# A nanobody against a Curtobacterium immunity protein

The surface this nanobody covers on immunity protein 8 of a Curtobacterium polymorphic toxin system is made of a helix, neighbouring strands and the loops around them. The binder meets it with all three CDRs and part of its framework.

Target sequence: MKAQVRFISTNDGEDFEGVVLEDPDDVDIWITVMAGPVDVPGQESFQLRVRSPLSLTRELNQWGPLHERHMIVVAKWDPQQIRSFINRLFTQAEGRDWNEVGEKLSRLGYWEFEDYKP

Starting nanobody: QVQLQESGGGLVQPGGSLRLSCAASGFTIIDALNYWVRQAPEKGLEWVSTITPGGGTTYYKESVKGRFTVSRDNAKNTLYLQMNSLKPEDAAQYYCATIIVDESGSHYVYRGQGTQVTVSS

All structures and binding effects here come from computation, not measurement. Residues are numbered sequentially along each chain, not by an antibody scheme. Each candidate is made from the best design so far, the incumbent, and compared with it.

## CDR3 and the target's strands

At the outset, CDR3 makes backbone hydrogen bonds to target L66 and E68. The first candidate is I99→N/H107→L/Y108→V. Binder I99 rests on target L56 and V73, H107 bonds to target E68 and touches M71, and Y108 lies against target H67. Following these mutations, the binder is predicted to bind far less tightly. No reliable pose emerges, so the cause is uncertain, though a polar asparagine would seem ill suited to the hydrophobic site around position 99.

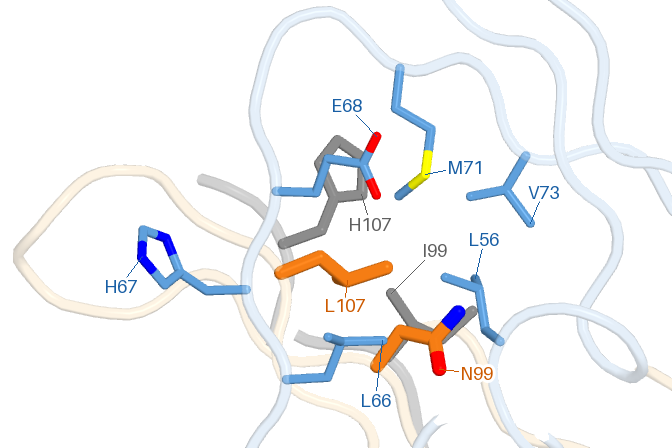
H107→L and I99→N, laid onto the earlier pose near target L56, E68, M71 and V73, with old side chains gray, new ones orange and target residues blue. In every panel, a dashed line is a polar contact in that particular model; the text goes by what most predictions agree on, which may be fewer bonds.

Next is Y35→N/S106→V/Y110→S. Binder Y35 sits on target P53 and hydrogen-bonds to target T57, while S106 grazes target H67, E68 and R69, and Y110 grazes target L60. With these changes, computed affinity falls steeply. The binder cannot be placed with confidence, and losing the tyrosine's hydrogen bond is only one possible cause.

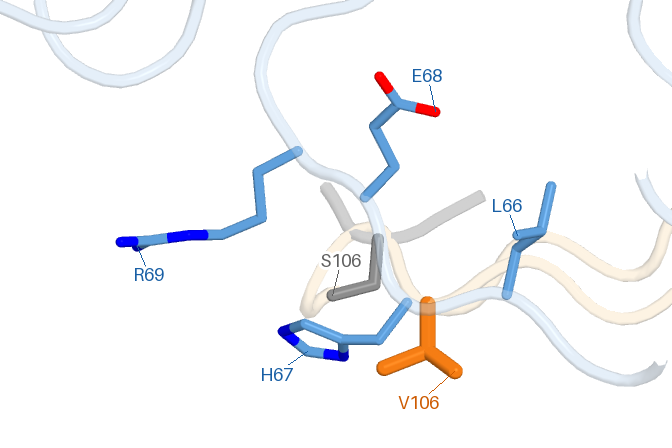
S106→V beside target L66, H67, E68 and R69.

S104→L/S106→D/H107→V replaces two serines that skim target R69 and the histidine that pairs with target E68. According to the prediction, the binder now holds the target better, and this becomes the incumbent. D106 forms a salt bridge with target R69 and a hydrogen bond to target H67. V107 keeps the backbone pairing and the contact with target M71, L104 stays peripheral, and I99 gains target P53. The aspartate's complementary charge is the likeliest source of the gain, though it is not tested alone.

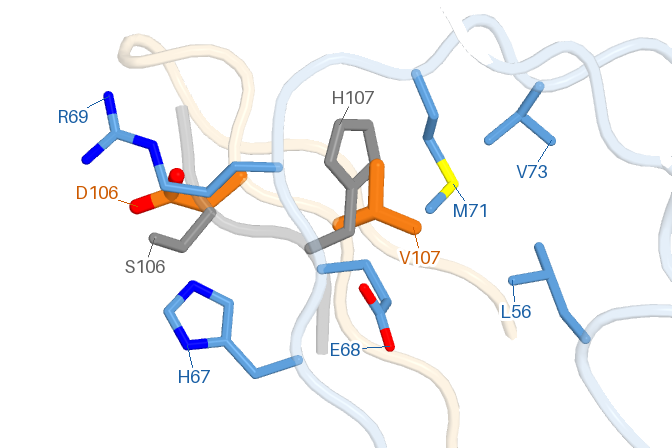
H107→V and S106→D with target H67, E68, R69 and M71.

In Y59→F/V107→G, the tyrosine being replaced lies on target A75 and K76, and the valine on target M71. After these mutations, much weaker binding is expected, and there is no trustworthy pose. Glycine can still make backbone bonds, but it offers no side chain for packing and may loosen the paired segment. The lost tyrosine hydroxyl could also matter.

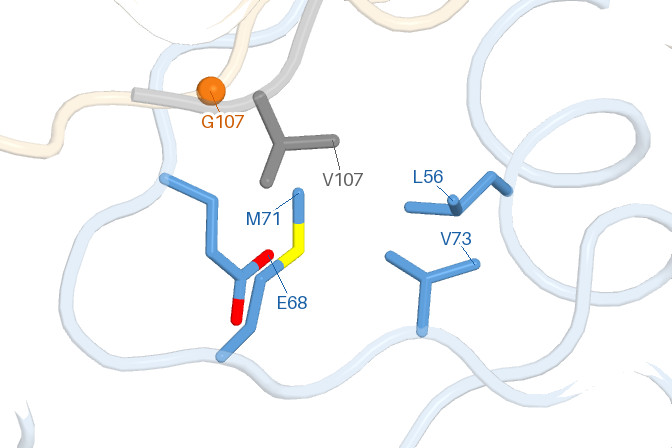
V107→G near target L56, E68, M71 and V73.

## Around target V73 and A75

T52→F/T57→I changes two CDR2 threonines that have no steady contact with the target. Modelled affinity slips. Binder F52 reaches target A75, W111 and E112, and I57 reaches target F113, so the added contacts do not explain the loss.

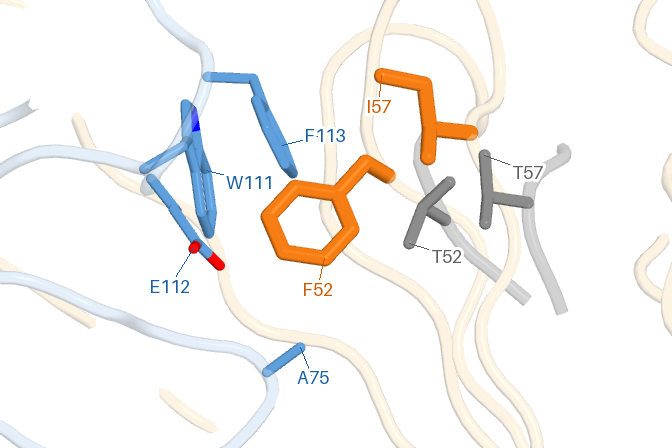
Binder T52→F and T57→I with target A75, W111, E112 and F113.

I99→V/Y110→N alters an isoleucine touching target P53, L56 and V73, and a tyrosine now resting on target P65. The prediction has this pair improving the binder's hold, and both mutations are carried forward. V99 retains only target V73, N110 still meets target P65, and framework W47 gains target P53. Smaller side chains may let the binder settle differently against the helix.

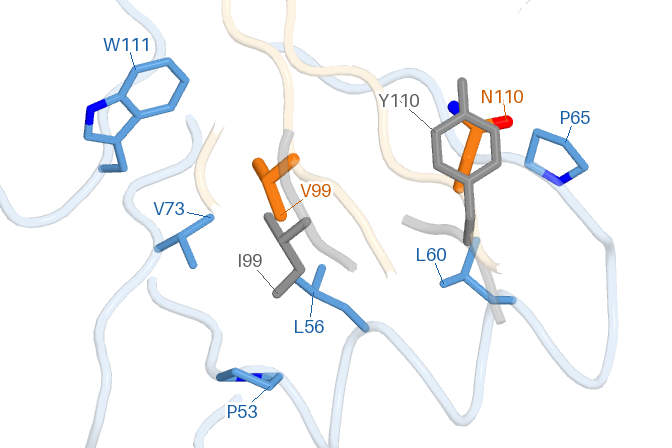
I99→V and Y110→N among target P53, L56, P65 and V73.

L33→N/G105→T/Y108→N involves a leucine on target V73, a glycine lightly brushing target E68 to H70 and R107, and the tyrosine on target H67. This candidate is predicted to bind far more weakly. Its pose is unresolved, but exchanging two packing side chains for small amides is a plausible cost.

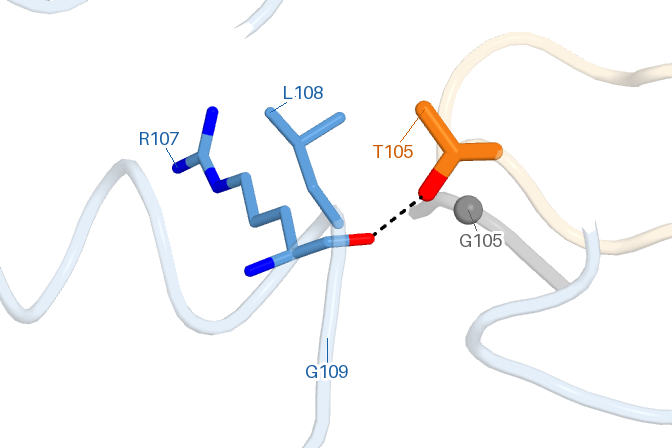
G105→T beside target R107, L108 and G109.

## The helix from target P53 to N61

Y35→T/L104→I/V109→Y changes the tyrosine bonded to target T57, a leucine just reaching target R107, and a valine nestled among target L56, L60 and L66. Computed affinity drops sharply. T35 still touches target P53 but makes no hydrogen bond, and Y109 loses both packing and backbone pairing with target L66. Either missing bond could account for much of the loss.

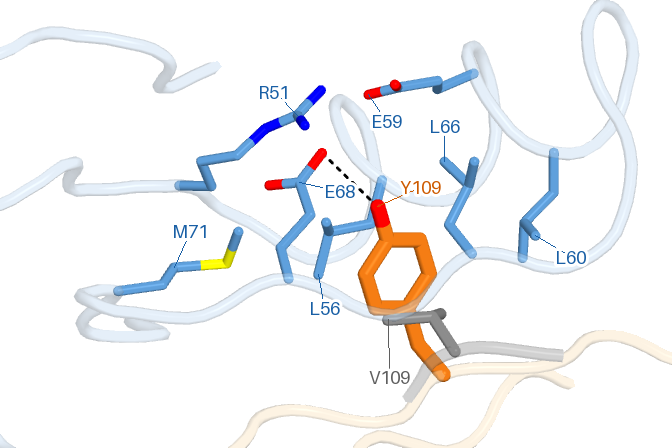
V109→Y among target L56, L60, L66 and M71.

Y35→A/Y108→R removes the same tyrosine from the helix, along with the one on target H67. By the prediction, the binder is much worse at holding the target. A35 and R108 still meet target P53 and H67 respectively, but the bond to target T57 is gone, and binder L45, W47 and N110 lose contacts. This suggests that Y35 helps seat the neighbouring framework.

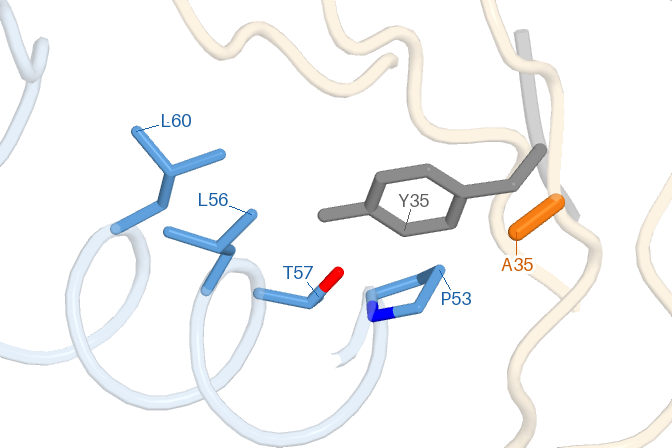
Y35→A facing target P53, L56, T57 and L60.

D31→N/Y35→L/V99→T takes in an aspartate with no steady partner, the tyrosine on the helix, and the valine on target V73. Following these changes, predicted binding is far weaker, with no dependable pose. Leucine cannot supply the tyrosine's hydrogen bond, and threonine brings a hydroxyl to a hydrophobic contact, so both may contribute.

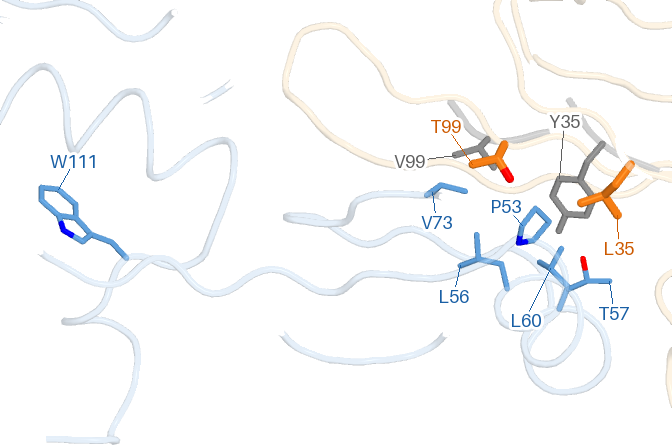
Y35→L and V99→T near target P53, L56, T57 and V73.

## The CDR3 tip and its flanks

E103→A/G105→Y changes a glutamate without a stable contact and the glycine that hovers near target R69 and R107. Here modelled affinity climbs, giving a new incumbent. A103 still has no steady partner, whereas Y105 lies against target R107 and L108. The ring probably covers surface that glycine left open, although removing the glutamate's charge may help too.

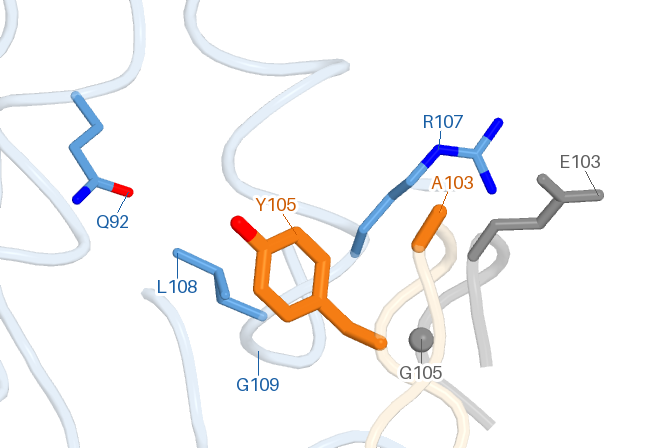
G105→Y and E103→A with target Q92, R107, L108 and G109.

Y35→S/V109→F revisits the tyrosine on target P53 and T57 and the valine paired with target L66. The predicted hold is far worse. F109 preserves the valine's contacts and adds target T57, but S35 makes no hydrogen bond and the framework contacts rearrange. The missing tyrosine is again suspect, though the bulkier F109 could also displace the binder.

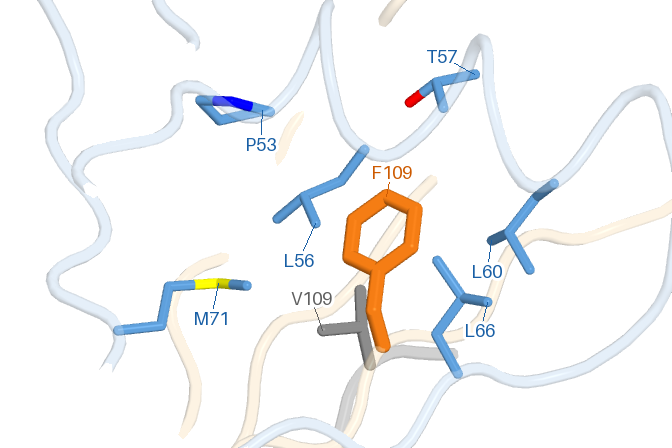
V109→F among target L56, T57, L60 and L66.

Y105→L/V107→W replaces the ring on target R107 and L108 and the valine on target M71. The resulting binder is expected to bind much less tightly. L105 keeps both partners, and W107 spreads over target E68 and M71 to V73, adding a hydrogen bond to the backbone of M71. Binder L33 and N110 lose their contacts, however, so the indole may gain its place at their expense.

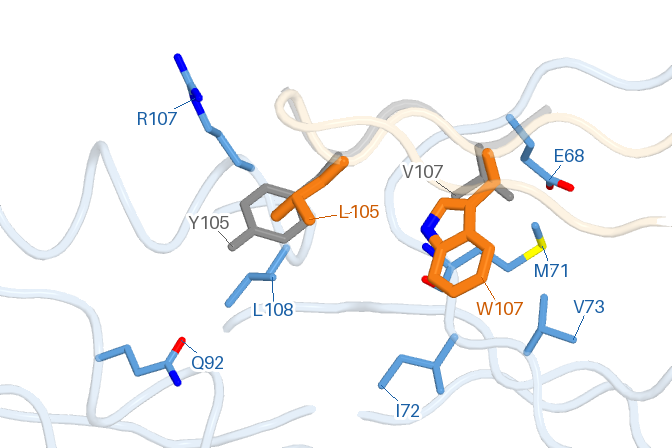
V107→W and Y105→L with target E68, M71, V73, R107 and L108.

L104→D/N110→Y changes the leucine at the fringe of target R107 and the asparagine on target P65. Computed affinity declines. D104 only skims target R69 and R107, with no salt bridge, and Y110 keeps target P65. Elsewhere, binder T50 loses target A75 and binder R111 loses target L60. This fits a preference for asparagine over tyrosine at 110, without isolating it.

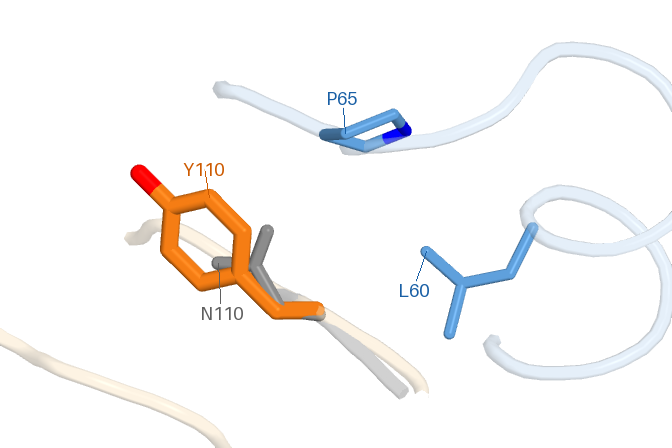
N110→Y beside target L60 and P65.

Y105→G/V107→H/Y108→S alters the side chains lying on target R107 and L108, on M71, and on H67, respectively. According to the prediction, the hold becomes far poorer. Binder H107 adds hydrogen bonds to the target backbone, but G105 and S108 make only glancing contact, and D106 loses its bond to target H67. The lost aromatic packing probably outweighs what histidine adds.

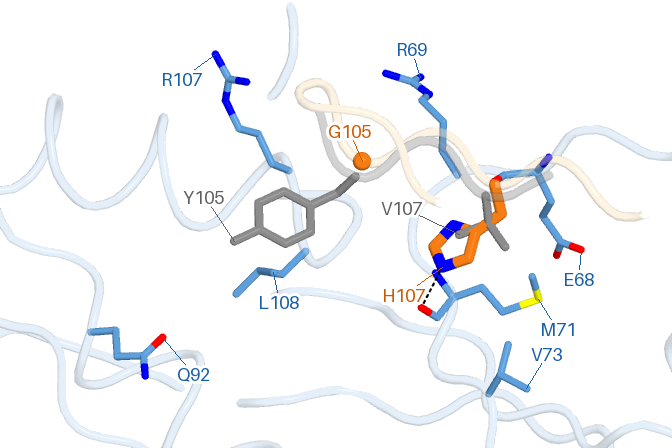
V107→H and Y105→G with target E68, M71, R107 and L108.

## CDR1 and the contacts at target H67

L33→Q/Y35→T/D106→T changes the leucine on target V73, the tyrosine bonded to target T57, and the aspartate engaging target H67 and R69. With these mutations, binding is predicted to be far looser. No pose is convincing enough to apportion the loss, though threonine at 106 cannot form the salt bridge.

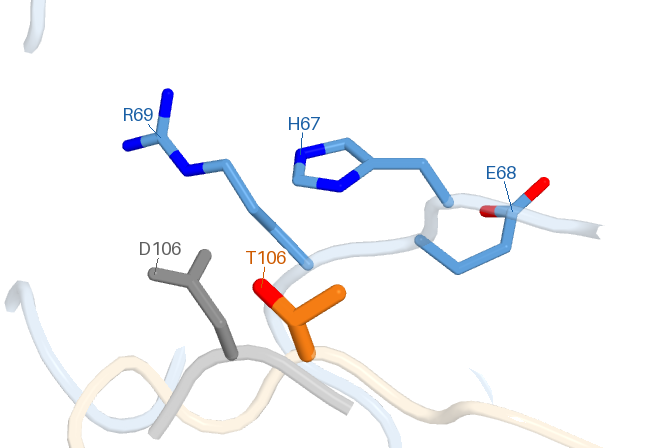
D106→T beside target H67, E68 and R69.

Y35→L/Y108→N replaces the tyrosines on target P53 and H67. Modelled affinity plunges. L35 touches target P53 without bonding to target T57, N108 scarcely reaches target H67, and binder L33 and T50 lose their contacts while L45 shifts along the helix. Hydrophobic contact alone at 35 seems insufficient, though the second lost ring may share the responsibility.

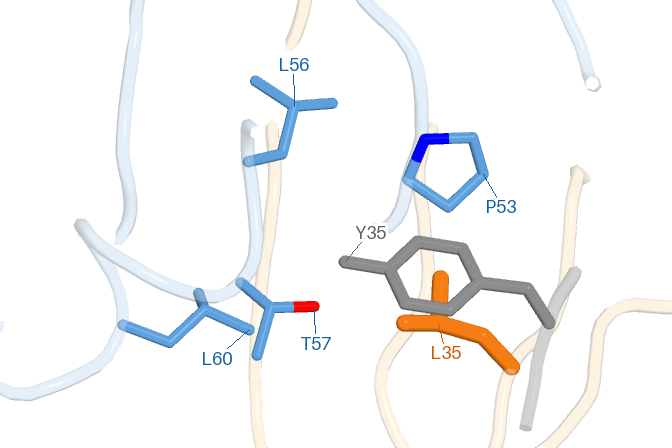
Y35→L facing target P53, L56, T57 and L60.

## The whole interface

The best design carries I99→V/E103→A/S104→L/G105→Y/S106→D/H107→V/Y110→N, all in CDR3. It is predicted to bind far better than the starting nanobody, and its interface is modelled with confidence.

Final nanobody: QVQLQESGGGLVQPGGSLRLSCAASGFTIIDALNYWVRQAPEKGLEWVSTITPGGGTTYYKESVKGRFTVSRDNAKNTLYLQMNSLKPEDAAQYYCATVIVDALYDVYVNRGQGTQVTVSS

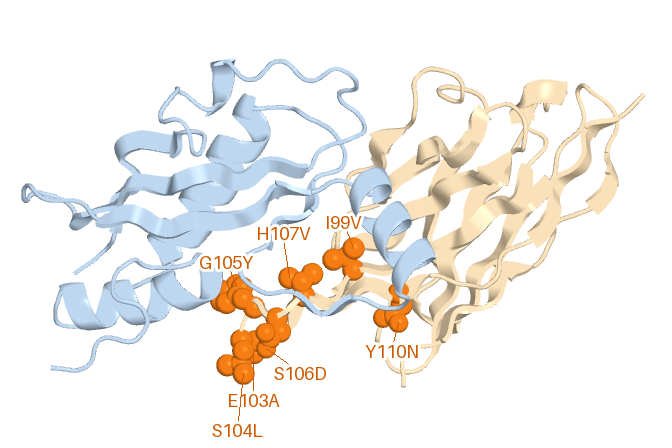
The final complex, with the target pale blue, the binder pale orange and side chains that differ from the start as orange spheres.

The predictions favor a CDR3 that pairs its backbone with target E68 and L66 through compact valines at binder positions 107 and 109. Around that pairing they favor an aspartate at 106 for target R69 and H67, a tyrosine at 105 for target R107 and L108, another at 108 for target H67, and an asparagine at 110 by target P65.

They also favor aliphatic side chains at binder 33 and 99 over target V73, and a tyrosine at 35 that can both cover target P53 and bond to target T57. Every candidate lacking Y35 fares far worse, though each carries other mutations too. Binder L45 and W47 on the helix, and the salt bridge from K61 to target D25, support the interface but are never varied.

The predictions argue against shortening binder Y35, putting polar groups at 33 or 99, placing large rings at 107 or 109, removing the side chain at 107, and adding bulk at 52 and 57 together. On this surface, extra contacts do not by themselves bring tighter predicted binding, particularly when existing ones are lost.